Engineer: The target is 6-carboxy-5,6,7,8-tetrahydropterin synthase from Candidatus Vesicomyosocius: MFVLKIVTDFASAHSLRNYPGDCSRLHGHNWQVEVMVGSKELNNNGIVIDFRDIKKQTKTVVKRLDHQYLNKIVPFDKLNPTSENLAKYFFDEVGRLININDVKVKAVTIWETSRVSVTYSQGDL

The starting binder is a nanobody: EVQLVESGGGLVQAGGSLRLSCAASGRTFSDYIMGWFRQAPGKERTFVARINDDGTLIYYADSVKGRFTISRDNAKNTVYLQMNSLKPEDTAIYYCAAFDINIPGGDFQYWGQGTQVTVSS

Predicted structure:
Amino acid sequence: MFVLKIVTDFASAHSLRNYPGDCSRLHGHNWQVEVMVGSKELNNNGIVIDFRDIKKQTKTVVKRLDHQYLNKIVPFDKLNPTSENLAKYFFDEVGRLININDVKVKAVTIWETSRVSVTYSQGDL
Amino acid sequence: EVQLVESGGGLVQAGGSLRLSCAASGRTFSDYIMGWFRQAPGKERTFVARINDDGTLIYYADSVKGRFTISRDNAKNTVYLQMNSLKPEDTAIYYCAAFDINIPGGDFQYWGQGTQVTVSS
Repeated sequence: MFVLKIVTDFASAHSLRNYPGDCSRLHGHNWQVEVMVGSKELNNNGIVIDFRDIKKQTKTVVKRLDHQYLNKIVPFDKLNPTSENLAKYFFDEVGRLININDVKVKAVTIWETSRVSVTYSQGDL
Repeated sequence: EVQLVESGGGLVQAGGSLRLSCAASGRTFSDYIMGWFRQAPGKERTFVARINDDGTLIYYADSVKGRFTISRDNAKNTVYLQMNSLKPEDTAIYYCAAFDINIPGGDFQYWGQGTQVTVSS
């Protein structure tokens, strides 16, 4: 099993609905997104997928959220824009852009700050 | 909204070739992953080939790999399917489909009306 990891970031603001404390007020983060893509097989060039393609497709999803108030962006207009929901969002949405055959998104890690993160993956949690 | 119009279908002898085209109109074509699907008589629609928005990620069904080539021309808002070494089992209605990369939670949202490909023995 080969696993490739790319890292990118974006800046956005959010507030947590129906949450006690300061997180219910509008505040911003420099979010970091780690995307892990895996495969058991290599292509004819001896790679799983070009890192630049993973990064490009991740940035396509990032572009929806960057410099935005997340609470106004579908699906976060109804779903609380927590780090957990962001991790799953990137997992699902990058997967829709990349996943085919054996090449699949295996995990996404969202860093809310340099000190705390959430990882979403299927099957091993 | 985007509209997709396939062309280039027809009758061909086994071992022959056809080139299908799909013209897109409406929105910026470079926002779409494009795909080809086919439906044989009495069967479900099945995946044939897919190409991402800038042409760098291309995927084929195993049944067509090595015989079919998907490509796109973003200046002409057109996706192509070059079909070589055609077999009778390739006989189907071929559909062009589009997936807007900016719509979260989506799948191929837009579909053409299809073009018939018939491969005779």

Where does it sit?

Analyst: Against target helices bearing D53, K56, Q57, T60, R64, E93, R96 and L97, and nearby loop residues such as I49 and I100. Numbering is sequential along each chain, without an antibody scheme. All structures and binding effects here are computed, not measured in a laboratory.

Engineer: Call the best design so far the template, and compare each step with it. The first change is P104Y in the binder's CDR3, where proline rests against target R64.

Analyst: Predicted affinity rises, and Y104 enters the template. The tyrosine lies against target V74, P75, Y89 and E93, probably covering a patch that proline cannot reach.

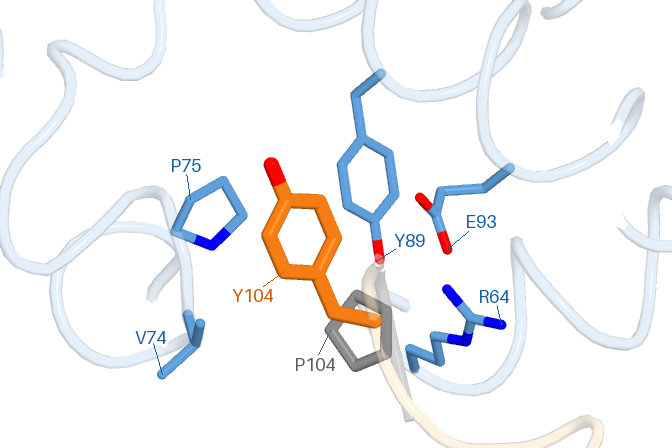
P104Y with target R64, V74, P75, Y89 and E93, showing the old side chain in gray, the new in orange and target residues in blue. Throughout, dashed lines are the polar contacts of just the one model drawn; a bond that most other predictions lack is treated as absent in the text.

Engineer: What about D54G in CDR2? The aspartate sits against target K56 and forms a salt bridge with it.

Analyst: This is computed to be favorable and is kept. Glycine only grazes K56, but binder R50 gains a hydrogen bond to the target's R96 backbone, binder D53 gains one to target Q57, and binder Y59 meets target N101. Glycine's flexibility may let the loop settle better, outweighing the lost bridge.

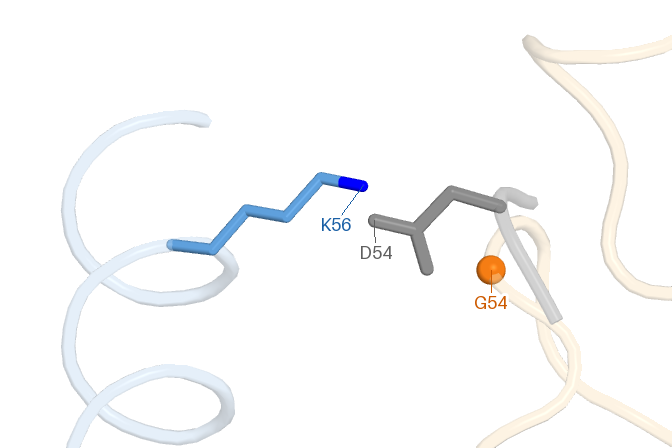
D54G beside target K56.

Engineer: And Y104P? The tyrosine covers target V74, P75, Y89 and E93.

Analyst: Predicted affinity falls sharply. Proline gives up that patch and returns to target R64, which suggests that the ring's contribution still matters alongside G54. Tyrosine stays.

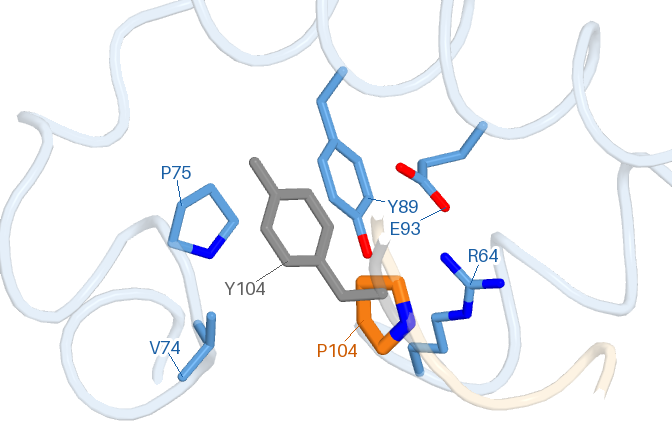
Y104P with target R64, V74, P75, Y89 and E93.

Engineer: Binder N52, in CDR2, just brushes target Q57. How does N52L fare?

Analyst: It is strongly disfavored by the calculation. Leucine presses against Q57, but the contacts that binder R50, D53 and Y59 gained with G54 disappear. The bulkier, nonpolar side chain probably shifts the loop, so asparagine remains.

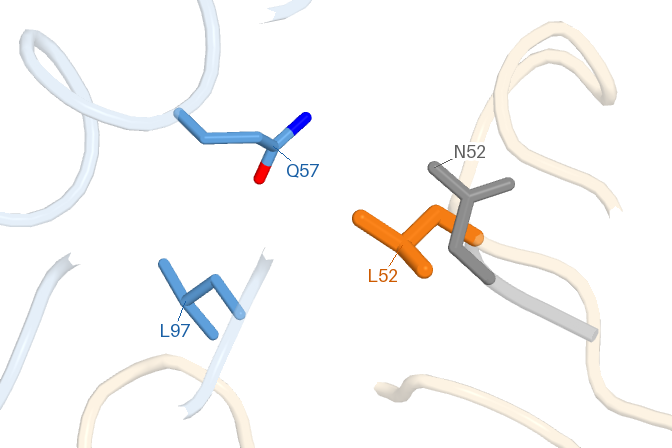
N52L near target Q57 and L97.

Engineer: Next is Y59G, also in CDR2. That tyrosine leans on target I100 and N101.

Analyst: Predicted affinity rises, and G59 joins the template. Glycine hardly reaches either residue, and nothing new forms elsewhere, so the contacts leave this gain unexplained.

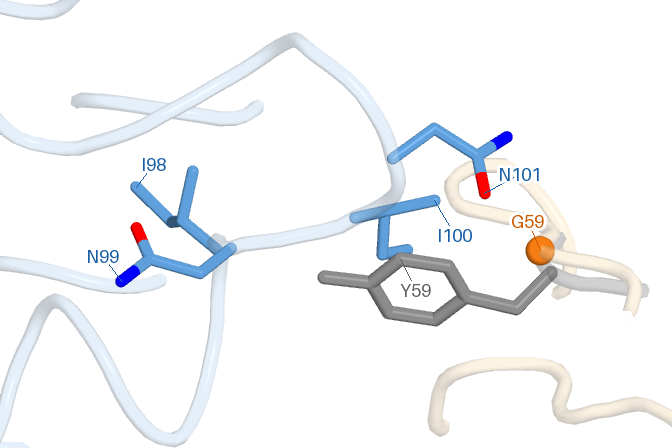
Y59G with target I98, N99, I100 and N101.

Engineer: In CDR3, the backbone of G105 hydrogen-bonds to target E93. What does G105I do?

Analyst: The change is computed to be highly unfavorable and is dropped. Isoleucine only skims target E93 and R96, and the backbone bond vanishes, as does the bond from binder D53 to target Q57. Binder I103 gains a backbone bond to target R64, apparently too little compensation. A branched, greasy side chain may fit poorly between these charged residues.

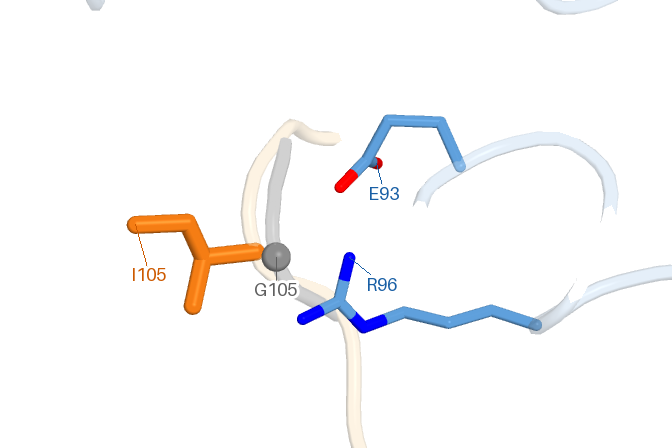
G105I beside target E93 and R96.

Engineer: Suppose Y104, lying on target V74, P75, Y89 and E93, becomes arginine: Y104R.

Analyst: Predicted affinity falls steeply, so the template stands. Arginine still reaches V74, P75 and Y89 but loses E93, despite their opposite charges. Binder R50 newly touches target I100, and the binder's Y60 backbone bonds to target N101. A flexible, charged chain is probably a poor substitute for a flat ring, especially near positive target R64.

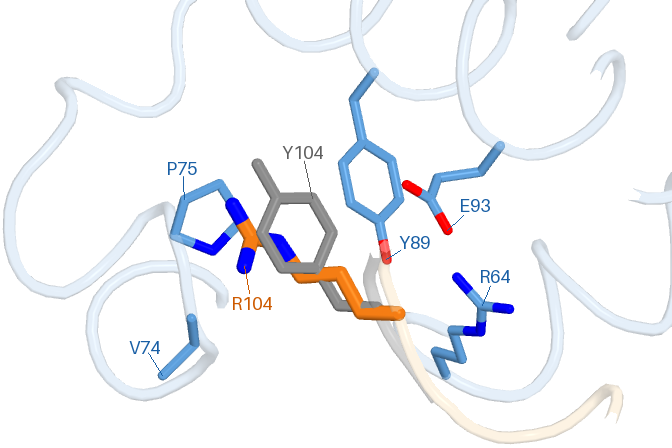
Y104R with target R64, V74, P75, Y89 and E93.

Engineer: What of Y104P now that the template carries G59? The tyrosine has the same partners.

Analyst: It is disfavored by the calculation, though less heavily than before, and is not kept. Proline again rests only on target R64, presumably paying for the uncovered patch.

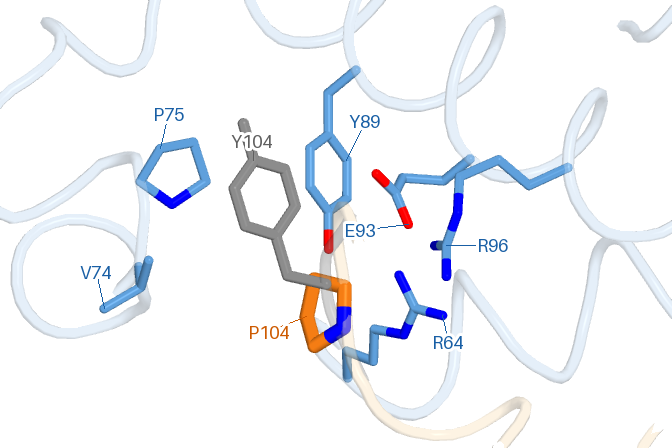
Y104P with target R64, V74, P75, Y89, E93 and R96.

Engineer: In CDR2, L57 nestles against target I49 and D53. How does L57N compare?

Analyst: Predicted affinity falls. Asparagine leaves both for target I100. Binder R50 adds contact with I100 and a bond to the target's L97 backbone, and the binder's Y60 backbone bonds to target N101. Those additions seem not to replace leucine's nonpolar packing, so leucine stays.

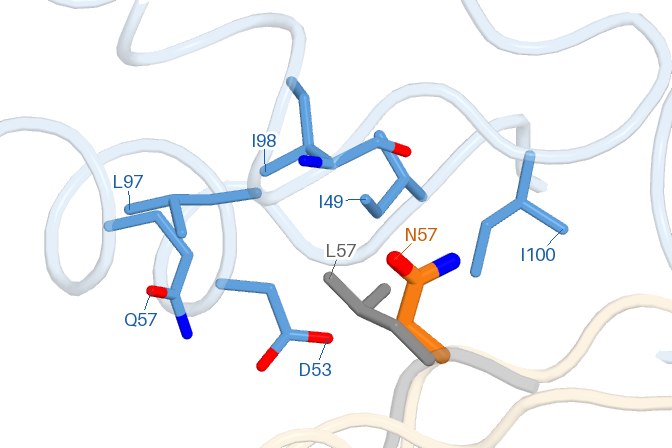
L57N with target I49, D53, Q57, L97, I98 and I100.

Engineer: And L57T, replacing that same leucine on target I49 and D53?

Analyst: This is computed to be unfavorable and is set aside. Threonine hydrogen-bonds to target D53 and touches I100, while binder R50 and Y60 again pick up target I100 and N101, respectively. Like asparagine, it misses I49, which may be the loss that matters.

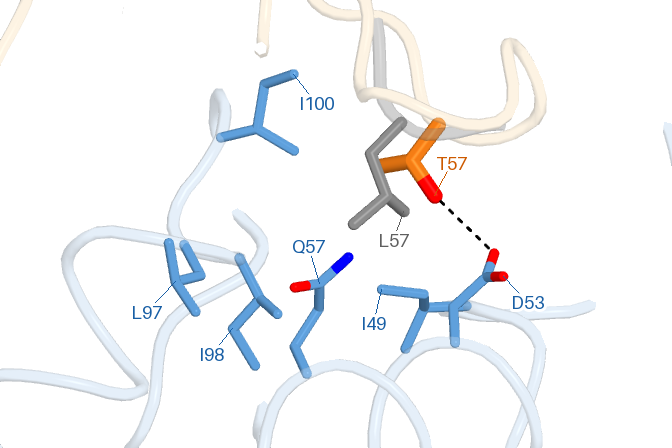
L57T with target I49, D53, Q57, L97, I98 and I100.

Engineer: The next step is Y104I, in place of the ring on target V74, P75, Y89 and E93.

Analyst: The calculation disfavors it, leaving the template as it is. Isoleucine sits on target R64 instead, and the binder's Y60 backbone bonds to target N101. Being hydrophobic appears insufficient without the length and shape to cover the patch.

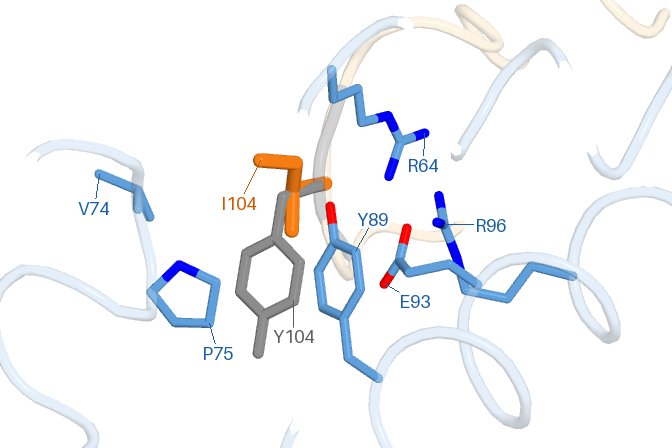
Y104I with target R64, V74, P75, Y89, E93 and R96.

Engineer: G106 in CDR3 has only a glancing contact with target R96. What happens with G106E?

Analyst: Predicted affinity is essentially unchanged, and glycine stays. The glutamate also remains marginal to R96. It is binder D107 that gains a salt bridge there, while binder D53 loses its bond to target Q57. The two effects may cancel.

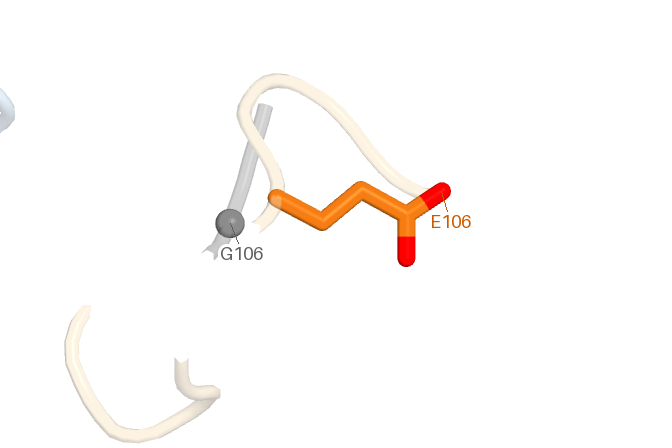
G106E, with no target residue close enough to be drawn.

Engineer: How about L57Y, for the leucine touching target I49 and D53?

Analyst: It is computed to be about neutral and is not adopted. Tyrosine keeps both contacts, adds target I98 and I100, and hydrogen-bonds to the I98 backbone. Binder R50 and Y60 make the same additions as with asparagine. Keeping I49 covered probably preserves the fit, but the extra contacts bring no clear predicted gain.

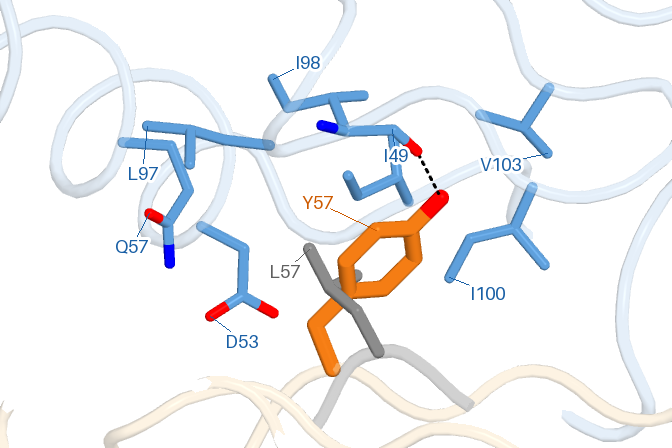
L57Y with target I49, D53, Q57, L97, I98, I100 and V103.

Engineer: Consider G105D, at the glycine whose backbone bonds to target E93.

Analyst: Predicted affinity holds roughly level, so the template keeps glycine. Aspartate preserves that bond and forms a salt bridge with target R96, but sits close to negative E93. Binder I103 also gains a backbone bond to target R64. Attraction and repulsion may offset each other, and unlike isoleucine, this side chain appears to be accommodated.

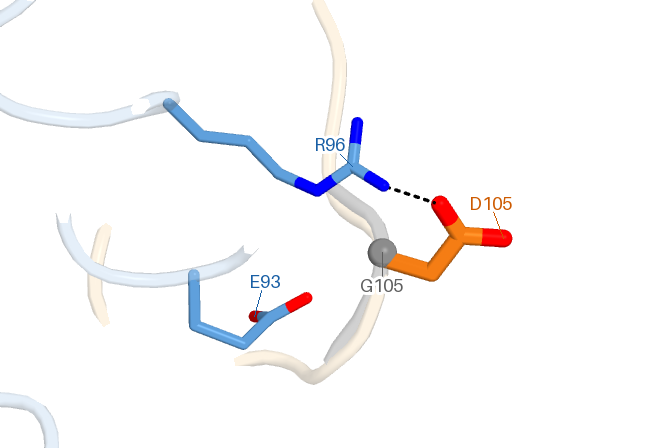
G105D beside target E93 and R96.

Engineer: Y104F removes the hydroxyl from the ring on target V74, P75, Y89 and E93. What follows?

Analyst: The calculation rates the two about equal, and tyrosine stays. Phenylalanine keeps the same partners, suggesting that the ring does the work and the hydroxyl adds little.

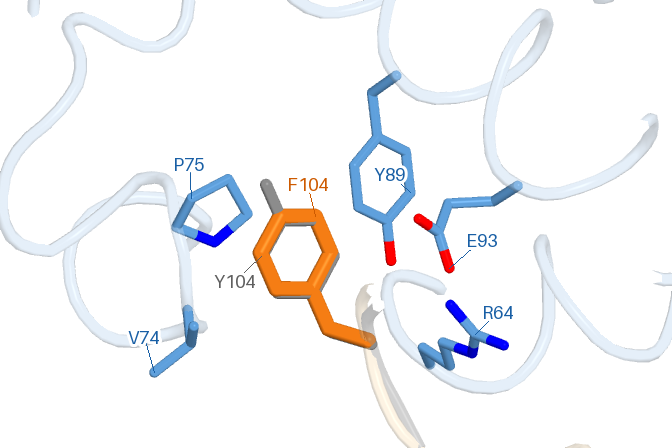
Y104F with target R64, V74, P75, Y89 and E93.

Engineer: Binder T56, in CDR2, hydrogen-bonds to target D53. What about T56F?

Analyst: Predicted affinity falls, so threonine remains. Phenylalanine lies against target D53 but cannot make that bond. Binder L57 loses its contact with target D53, and binder D53 loses its salt bridge to target K56, although binder R50 gains target I100. The ring likely disrupts this polar cluster.

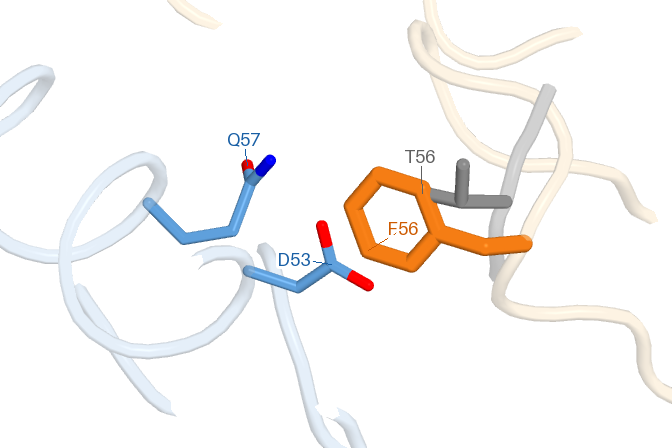
T56F near target D53 and Q57.

Engineer: I103 in CDR3 scarcely meets target R64 and E93. Does I103V matter?

Analyst: It is computed to make little difference and is not carried forward. Valine is just as peripheral, so trimming this side chain probably removes nothing useful.

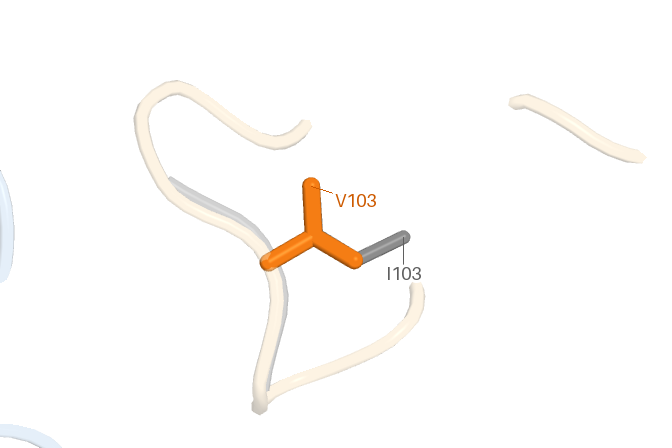
I103V, with no target residue near enough to be drawn.

Engineer: And Y104Q, replacing the tyrosine against target V74, P75, Y89 and E93?

Analyst: It is disfavored by the calculation and discarded. Glutamine touches target R64 and Y89, and hydrogen-bonds to Y89 and the V74 backbone. Binder R50 and Y60 again gain target I100 and N101, respectively. These additions apparently cannot replace the ring's broad contact, including that with P75 and E93.

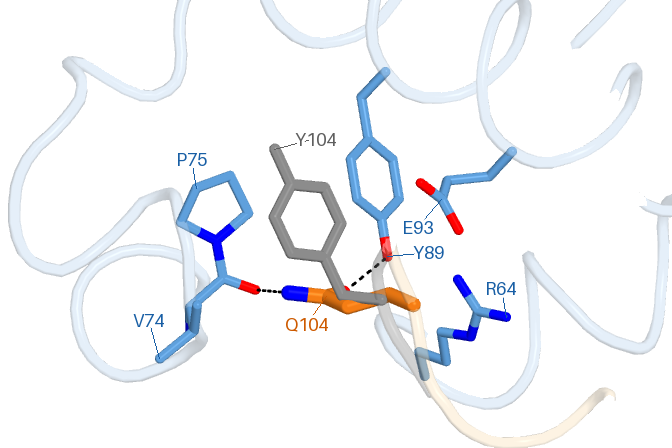
Y104Q with target R64, V74, P75, Y89 and E93.

Engineer: Which design comes out best overall?

Analyst: The template carrying P104Y, D54G and Y59G. The calculation favors it strongly over the start and is confident of its interface.

Its sequence is: EVQLVESGGGLVQAGGSLRLSCAASGRTFSDYIMGWFRQAPGKERTFVARINDGGTLIGYADSVKGRFTISRDNAKNTVYLQMNSLKPEDTAIYYCAAFDINIYGGDFQYWGQGTQVTVSS

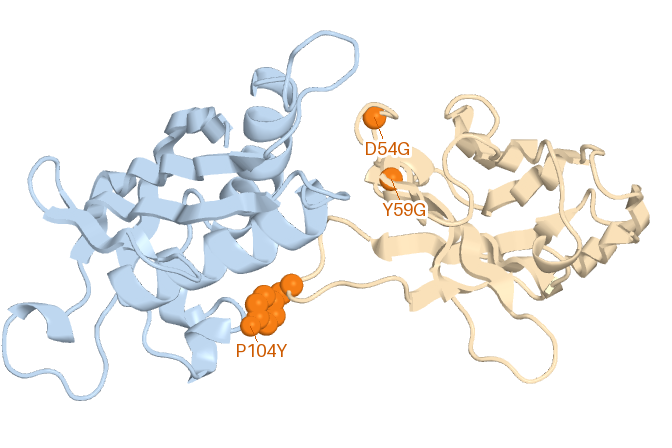
The final complex, with the target pale blue, the binder pale orange and side chains that differ from the start as orange spheres.

Engineer: So what does this target want from a binder?

Analyst: The predictions favor an aromatic ring, tyrosine or phenylalanine, at binder 104 over target V74, P75, Y89 and E93. At binder 57 they favor leucine or tyrosine, which reach target I49. Binder 105 should preserve its backbone bond to target E93, as glycine and aspartate do. In CDR2 they favor glycine at 54 and 59, with N52 retained, T56 bonding to target D53, and binder D53 engaging target K56 and Q57.

The modelled interface also rests on binder positions that no step varies: I33 on target L97, R50 and F99 at target R96, and I101 against target T60, R64 and L97.

The predictions argue against proline, arginine, isoleucine or glutamine at binder 104, small polar residues at 57, and bulky nonpolar replacements at 52, 56 or 105. An added hydrogen bond or salt bridge is not enough by itself to raise predicted affinity.